# Editing a minibinder against a polyketide cyclase

The target was a polyketide cyclase from Asticcacaulis.

Target sequence: MAGVETTKGSYGHSREASVDVAATPDLVFAHMDDQSKLGSHMEKPSMMMMGGRMTYEFDAAKGQAVGSVIKMGGGFLGVKLSVEEVITVHDPPRRKVWETCGQSQILIIGAYRMGFEITPAKGGSHLRVFIDYNHLTTFFGGILSLCFASIYARWCVSQMASDARRAFLPRLKPVAD

Starting binder: MDINELFAILMKIAVLIMIEAEKNGGGPSPETLEVLEEIMELMEEMLDLQDREEEEEEDEEDEEERR

Structure prediction before any mutation:
Amino acid sequence: MAGVETTKGSYGHSREASVDVAATPDLVFAHMDDQSKLGSHMEKPSMMMMGGRMTYEFDAAKGQAVGSVIKMGGGFLGVKLSVEEVITVHDPPRRKVWETCGQSQILIIGAYRMGFEITPAKGGSHLRVFIDYNHLTTFFGGILSLCFASIYARWCVSQMASDARRAFLPRLKPVAD
Amino acid sequence: MDINELFAILMKIAVLIMIEAEKNGGGPSPETLEVLEEIMELMEEMLDLQDREEEEEEDEEDEEERR
Repeated sequence: MAGVETTKGSYGHSREASVDVAATPDLVFAHMDDQSKLGSHMEKPSMMMMGGRMTYEFDAAKGQAVGSVIKMGGGFLGVKLSVEEVITVHDPPRRKVWETCGQSQILIIGAYRMGFEITPAKGGSHLRVFIDYNHLTTFFGGILSLCFASIYARWCVSQMASDARRAFLPRLKPVAD
Repeated sequence: MDINELFAILMKIAVLIMIEAEKNGGGPSPETLEVLEEIMELMEEMLDLQDREEEEEEDEEDEEERR
């Protein structure tokens, strides 16, 4: 009977990254919106979970509709990690937002709201990736929690933005493997 | 080897240190705090370096578009 606890209202901290992408807003949104590839790599590390081994569980909408839930779980050195996210905005090709919901157990960053916004620009699109978040006061305490959460948040948004930009470079570099 | 992989490893090390400090109570020692601060500084430098590389790539694209 423990009720579902939703995080409403303000988050105390924010990070964002912006890039110009050489693709139309429709193409950029489709790239950012494809959650099904995460499900096919059940062991692929999540940046929000420190790159540990993660399991993903999608509902029927696969994270591509408002109200769709993505459940992520895993373990790190005997600590159970779990995060549920719900899509709160899905407005192709312009904007998608999701946030933590339910009872989540995470290590570095607290509850968050994350998303991206795409606007037309000369040569393609302008992409902004953001995360609004709280830090964990019970795990790291004080200033350490704030500093590490900030570093992690910056890494998350920067990687999402950079990955999108590189996916659409006009002079695509061969993948050297 | 890859800077993103190194960043993830450093973050894991910091989390391990903090988990052990939490298990023992009292938080990290002053010596442990010094190490954590050095890890944070290195991670910030790595993020700054990555941002600079991204800016250089964008500048090159903008220059070509203007030609």

Every structure and binding outcome here came from prediction, and nothing was measured.

## The helix faces around target F148 and M50

Step 1 made the edit M40A in binder helix 2, where methionine had touched target C147, F148 and I151. The variant was superior by the score and became the template. Alanine reached only F148, while binder E44 left target I151 for a salt bridge with R154. A smaller side chain may have let the helix settle more comfortably.

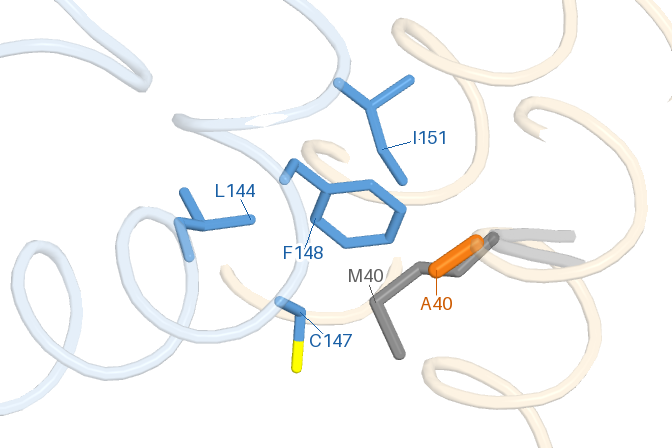
M40A, with the old side chain gray, the new one orange, and target L144, C147, F148 and I151 blue. Only one of the repeated predictions is pictured each time, with dashes for its possible hydrogen bonds; only those that persist from model to model count as bonds in the text.

Step 2 combined A8Q, V15P and E53L. In helix 1, A8 had grazed target S46 and V15 had rested on M50 and F76; E53 had no steady partner. The variant underperformed badly in silico and could not be placed reliably on the target. Proline, which disrupts helical hydrogen bonding, was a plausible cause.

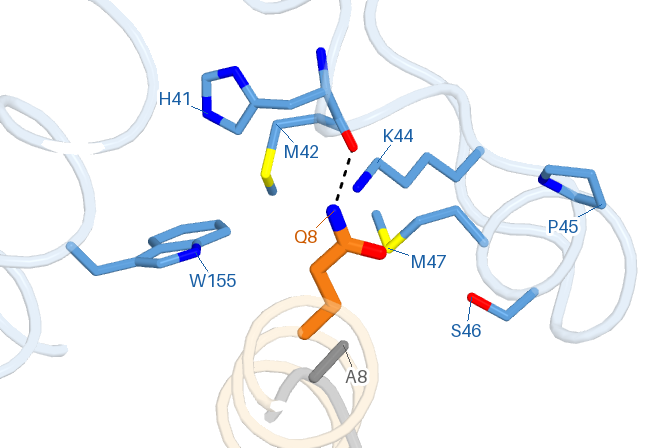
A8Q near target S46, M47 and W155.

Step 3 tried A8Q alone, at the position skimming target S46. It was predicted to be harmless but no improvement, and was not kept. Glutamine reached target W155, while binder E57 lost a salt bridge to target R166, perhaps offsetting the gain.

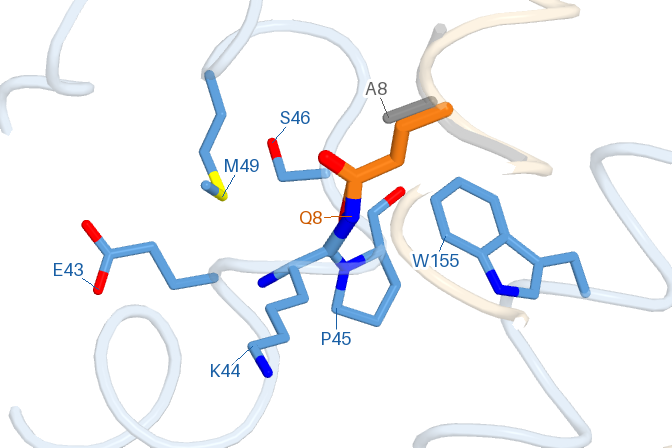
A8Q beside target S46, M49 and W155.

Step 4 applied E22D to a helix 1 glutamate lying against target F140. The result was inferior by the score. Aspartate still touched F140, but binder L47, E57 and E61 lost contacts with target I151, R166 and R165, respectively. Aspartate suits helices less well and may have shifted the binder.

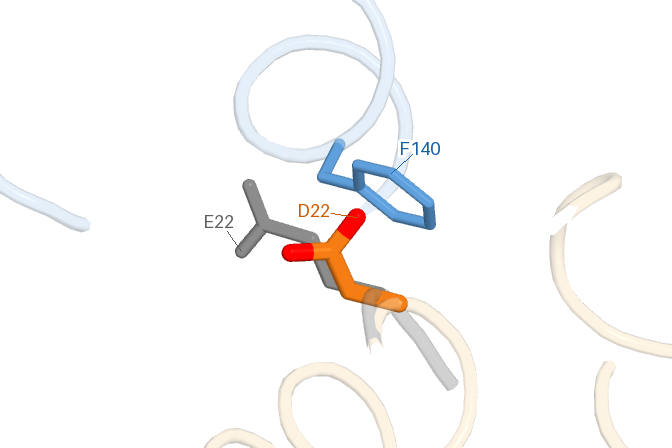
E22D next to target F140.

Step 5 joined K12P, G26K and Q50G. K12 had leaned on target F76, loop residue G26 had no regular contact, and Q50 had hydrogen-bonded to target Q159. The set was predicted to be very harmful. P12 met target M50 and L77 and K26 brushed F140, but the Q159 bond vanished. Proline and glycine probably each destabilized a helix.

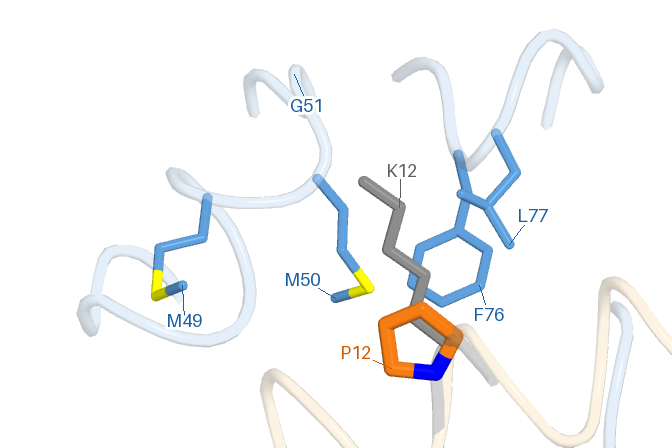
K12P among target M50, F76 and L77.

Step 6 introduced K12V, A14L and A40W. The lysine had touched target F76, and both alanines F148. This design was far inferior by the score, and its placement was uncertain. Two enlarged side chains aimed at one ring suggested crowding.

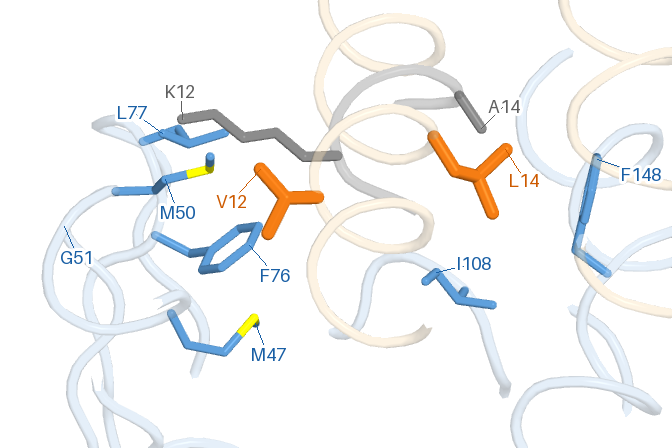
K12V and A14L with target M50, F76, I108 and F148.

Step 7 grouped A8Q, V15P and G27L. A8 had brushed target S46, V15 had covered M50 and F76, and loop residue G27 had skimmed F139 and F140. The variant greatly underperformed in silico. L27 settled on target F139, but P15 only grazed V79, and binder M11 and A14 left target F148. Proline had probably distorted helix 1.

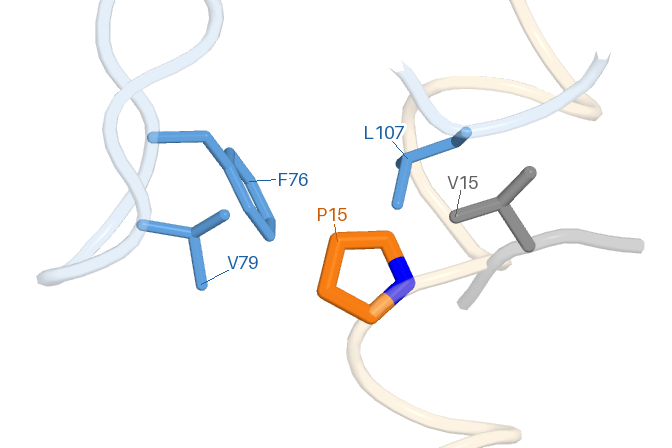
V15P near target F76, V79 and L107, with the old binder overlaid on the new pose.

## Target W155 and the neighboring arginines

Step 8 brought together M1S, A8Q and K23R. Only A8 had even a light contact, with target S46. The trio was predicted to be helpful and entered the template. Q8 lay against target W155, binder I19 gained target L77, and binder E54 gained packing against target R165. S1 and R23 had no steady partners, and A8Q alone had been neutral, so the contacts did not single out a cause.

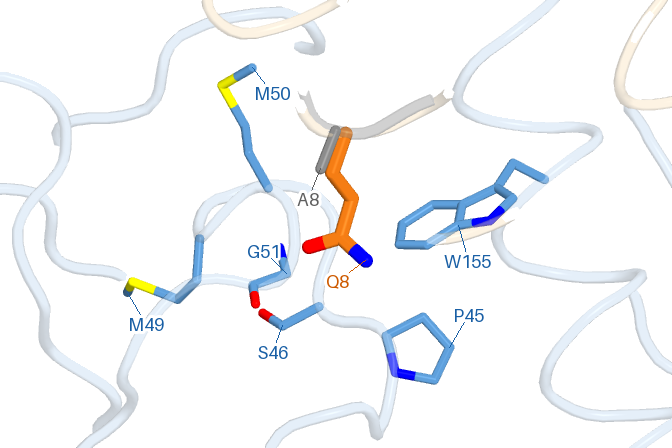
A8Q with target S46, M50 and W155.

Step 9 changed helix 2 with D51E, E54D and D62R. D51 had paired with target R154, E54 had engaged S162, R165 and R166, and D62 had been free. The variant was comparable by the score and was set aside. E51 kept its salt bridge, whereas D54 retained only the one to target R166. Nearby binder acids may have cushioned the loss.

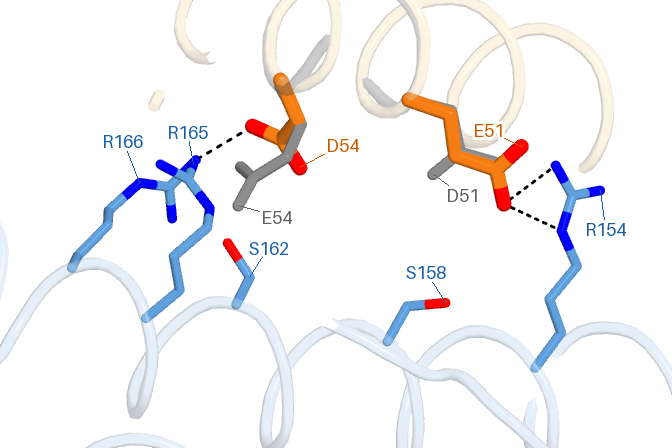
E54D and D51E facing target R154, S162, R165 and R166.

Step 10 tested A14I, A21R and D51E. A14 had touched target F148, A21 had grazed F140, and D51 had paired with R154. The design underperformed in silico. Those contacts survived and binder V15 gained target L107, but binder I19 and E54 lost the packing acquired in step 8. Bulkier isoleucine may have nudged helix 1 out of place.

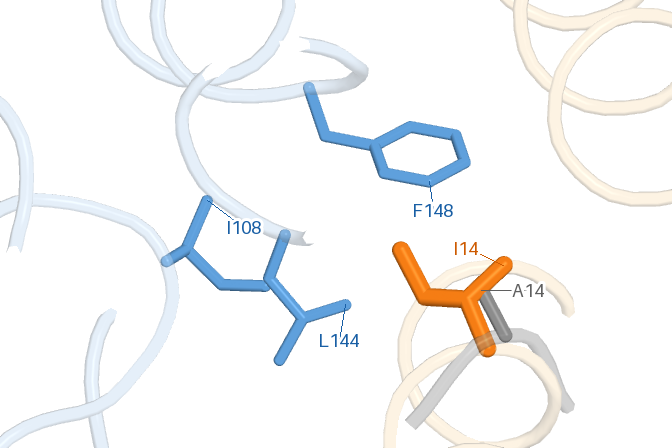
A14I beside target I108, L144 and F148.

Step 11 comprised F7I, L33R and E44Y. F7 had rested on target I151 and W155, L33 had brushed I143, and E44 had formed a salt bridge with R154. The combination was predicted to be strongly harmful. I7 retained only target W155, and R33 had no lasting contact. Y44 hydrogen-bonded to target S150 and touched I151, apparently too little to repay the lost aromatic packing and charge pair.

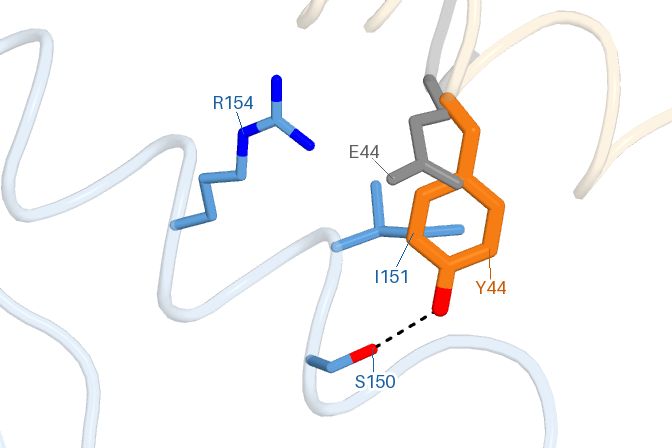
E44Y with target S150, I151 and R154.

## The rims near target F76 and R165

Step 12 combined L16A, E58V and D59R. L16 had touched target L77, E58 had lain against R165 in a salt bridge, and D59 had no stable partner. The variant outperformed the template in silico and replaced it. A16 met target F76, V58 stayed against R165, and R59 remained free. Binder R23 gained a hydrogen bond to the backbone of target L77, although binder M11 lost target M50. Trimming leucine may have let that target loop approach, but no edit was tested separately.

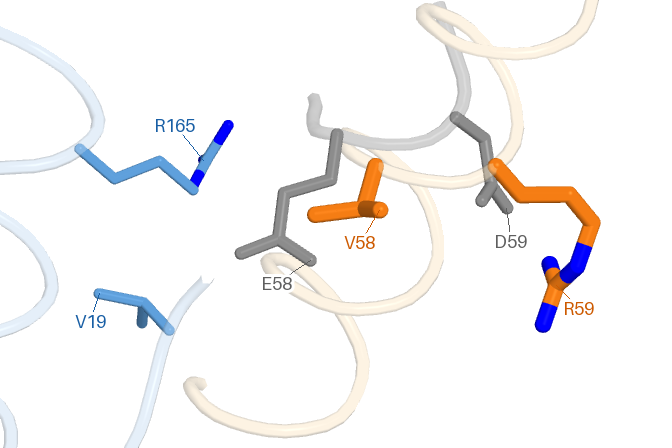
E58V and D59R near target V19 and R165.

Step 13 made N4I, K12L and E64D. N4 had hydrogen-bonded to target W155, K12 had bonded to the M50 backbone while touching M50 and F76, and E64 had skimmed K173. The result was inferior by the score. I4 moved to target Q159, L12 kept only F76, and D64 lost contact. Neither hydrophobic replacement could supply the old hydrogen bond, a likely cost.

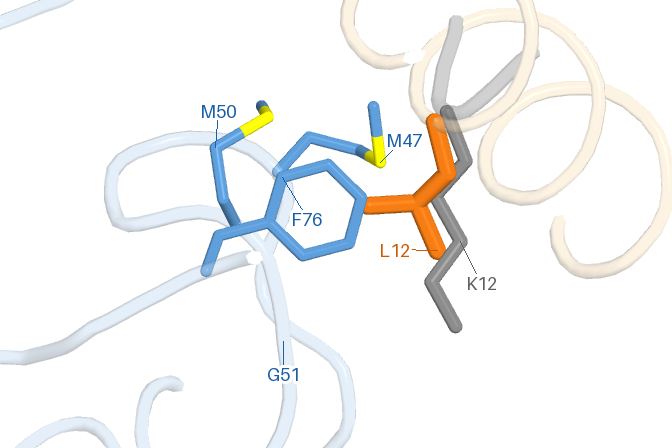
K12L beside target M50, G51 and F76.

## The hydrophobic surface from target F140 to F76

Step 14 tried P28I, E64Q and R67I. Loop residue P28 had sat on target F140 and I143, E64 had grazed K173, and R67 had been unengaged. The edits were predicted to be harmless, and the template stayed unchanged. Binder N4 and K12 lost some contact, but I28 kept both of proline's partners, suggesting that either hydrophobic residue could serve.

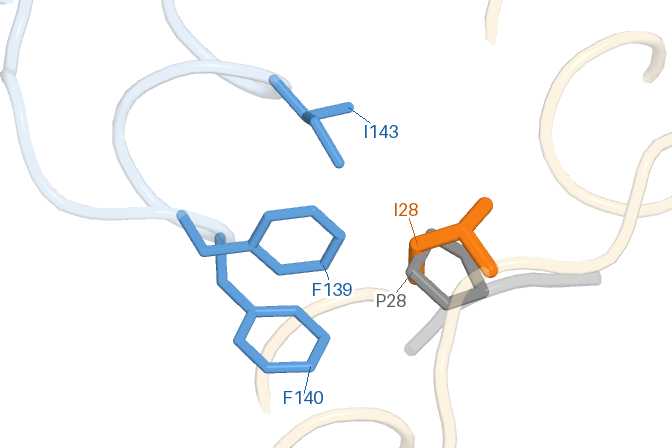
P28I against target F139, F140 and I143.

Step 15 applied E22V, M43W and E61D. E22 had touched target F140, M43 had contacted F148 and I151, and E61 had paired with R165 and leaned on L169. The design was far inferior by the score. V22 and W43 kept their partners, while D61 switched to target R171. Binder N4 and Q8 lost packing on target W155, and binder F7 left target I151, perhaps because the bulky tryptophan displaced helix 1.

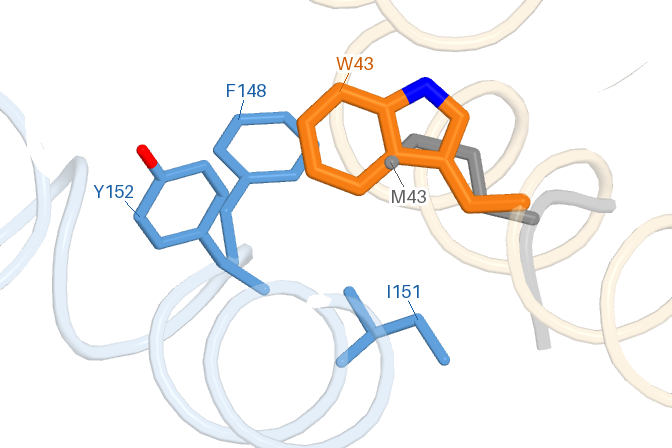
M43W among target F148, I151 and Y152.

Step 16 introduced A14G, G27P and L36D. A14 and L36 had both met target F148, and G27 had brushed F139 and F140. The set was predicted to be severely harmful, and no dependable binding arrangement emerged. Burying a charge, loosening helix 1 or constraining the loop could each have contributed.

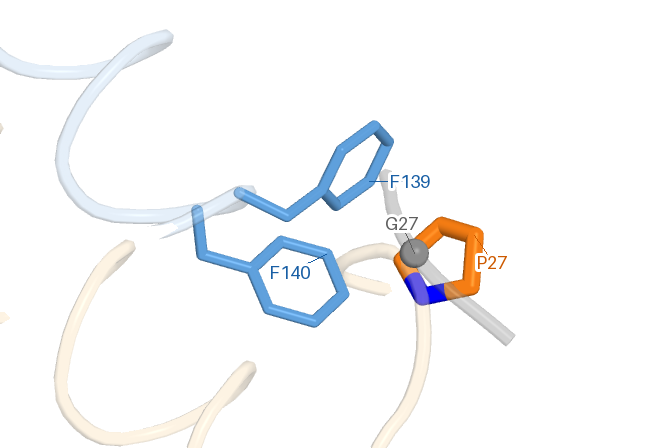
G27P near target F139 and F140.

Step 17 made V15P alone, where valine had nestled against target M50, F76 and I108. It underperformed by a wide margin in silico. Proline touched target F76 and L77, and contacts rearranged along helix 1: binder F7, L10 and M11 found new partners, while Q8, K12 and A14 lost interactions. This edit alone sufficed for a large loss, probably by distorting the helix, and could account for steps 2 and 7.

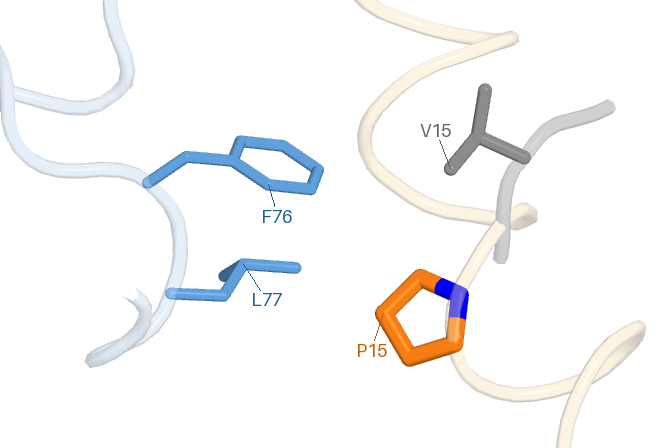
V15P by target F76 and L77, with the old binder superimposed on the new pose.

## The whole interface

The best design was the template from step 12, carrying M1S, A8Q, L16A, K23R, M40A, E58V and D59R. It was far superior to the start by the score, and its interface was predicted with confidence.

Final binder: SDINELFQILMKIAVAIMIEAERNGGGPSPETLEVLEEIAELMEEMLDLQDREEEEEVREEDEEERR

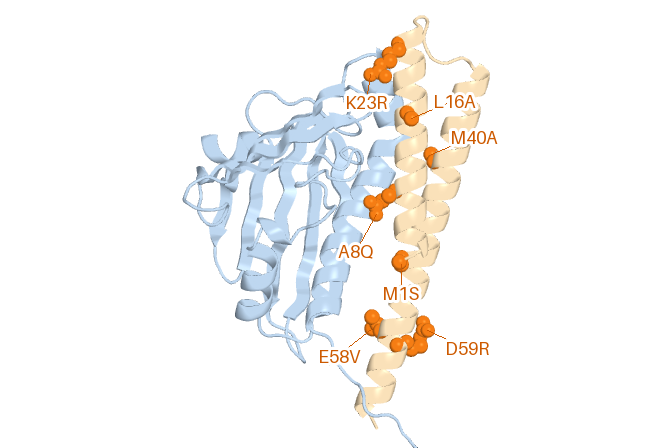
The final complex, with the target pale blue, the binder pale orange and side chains differing from the start as orange spheres.

The predictions favored two intact helices presenting a hydrophobic face. Binder F7, M11, L36, M43 and L47 covered the target surface around F148, I151 and W155, while binder V15 and I19 met target F76, and binder M18 and P28 met target F140. Small residues appeared to suit binder positions 14, 16 and 40, although only the benefit at 40 was isolated.

Around that core, the favored design had hydrogen-bonding side chains at binder positions 4, 12 and 23. Its acids at 44, 48 and 51 faced target R154, and those at 54, 57 and 61 faced the target's R165 and R166 patch.

The predictions disfavored proline within helix 1, most clearly at 15, and aspartate at 22. On the weaker evidence of combined edits, they also argued against adding bulk or charge beside target F148, putting glycine in the helices, or giving up binder F7 and the rim hydrogen bonds.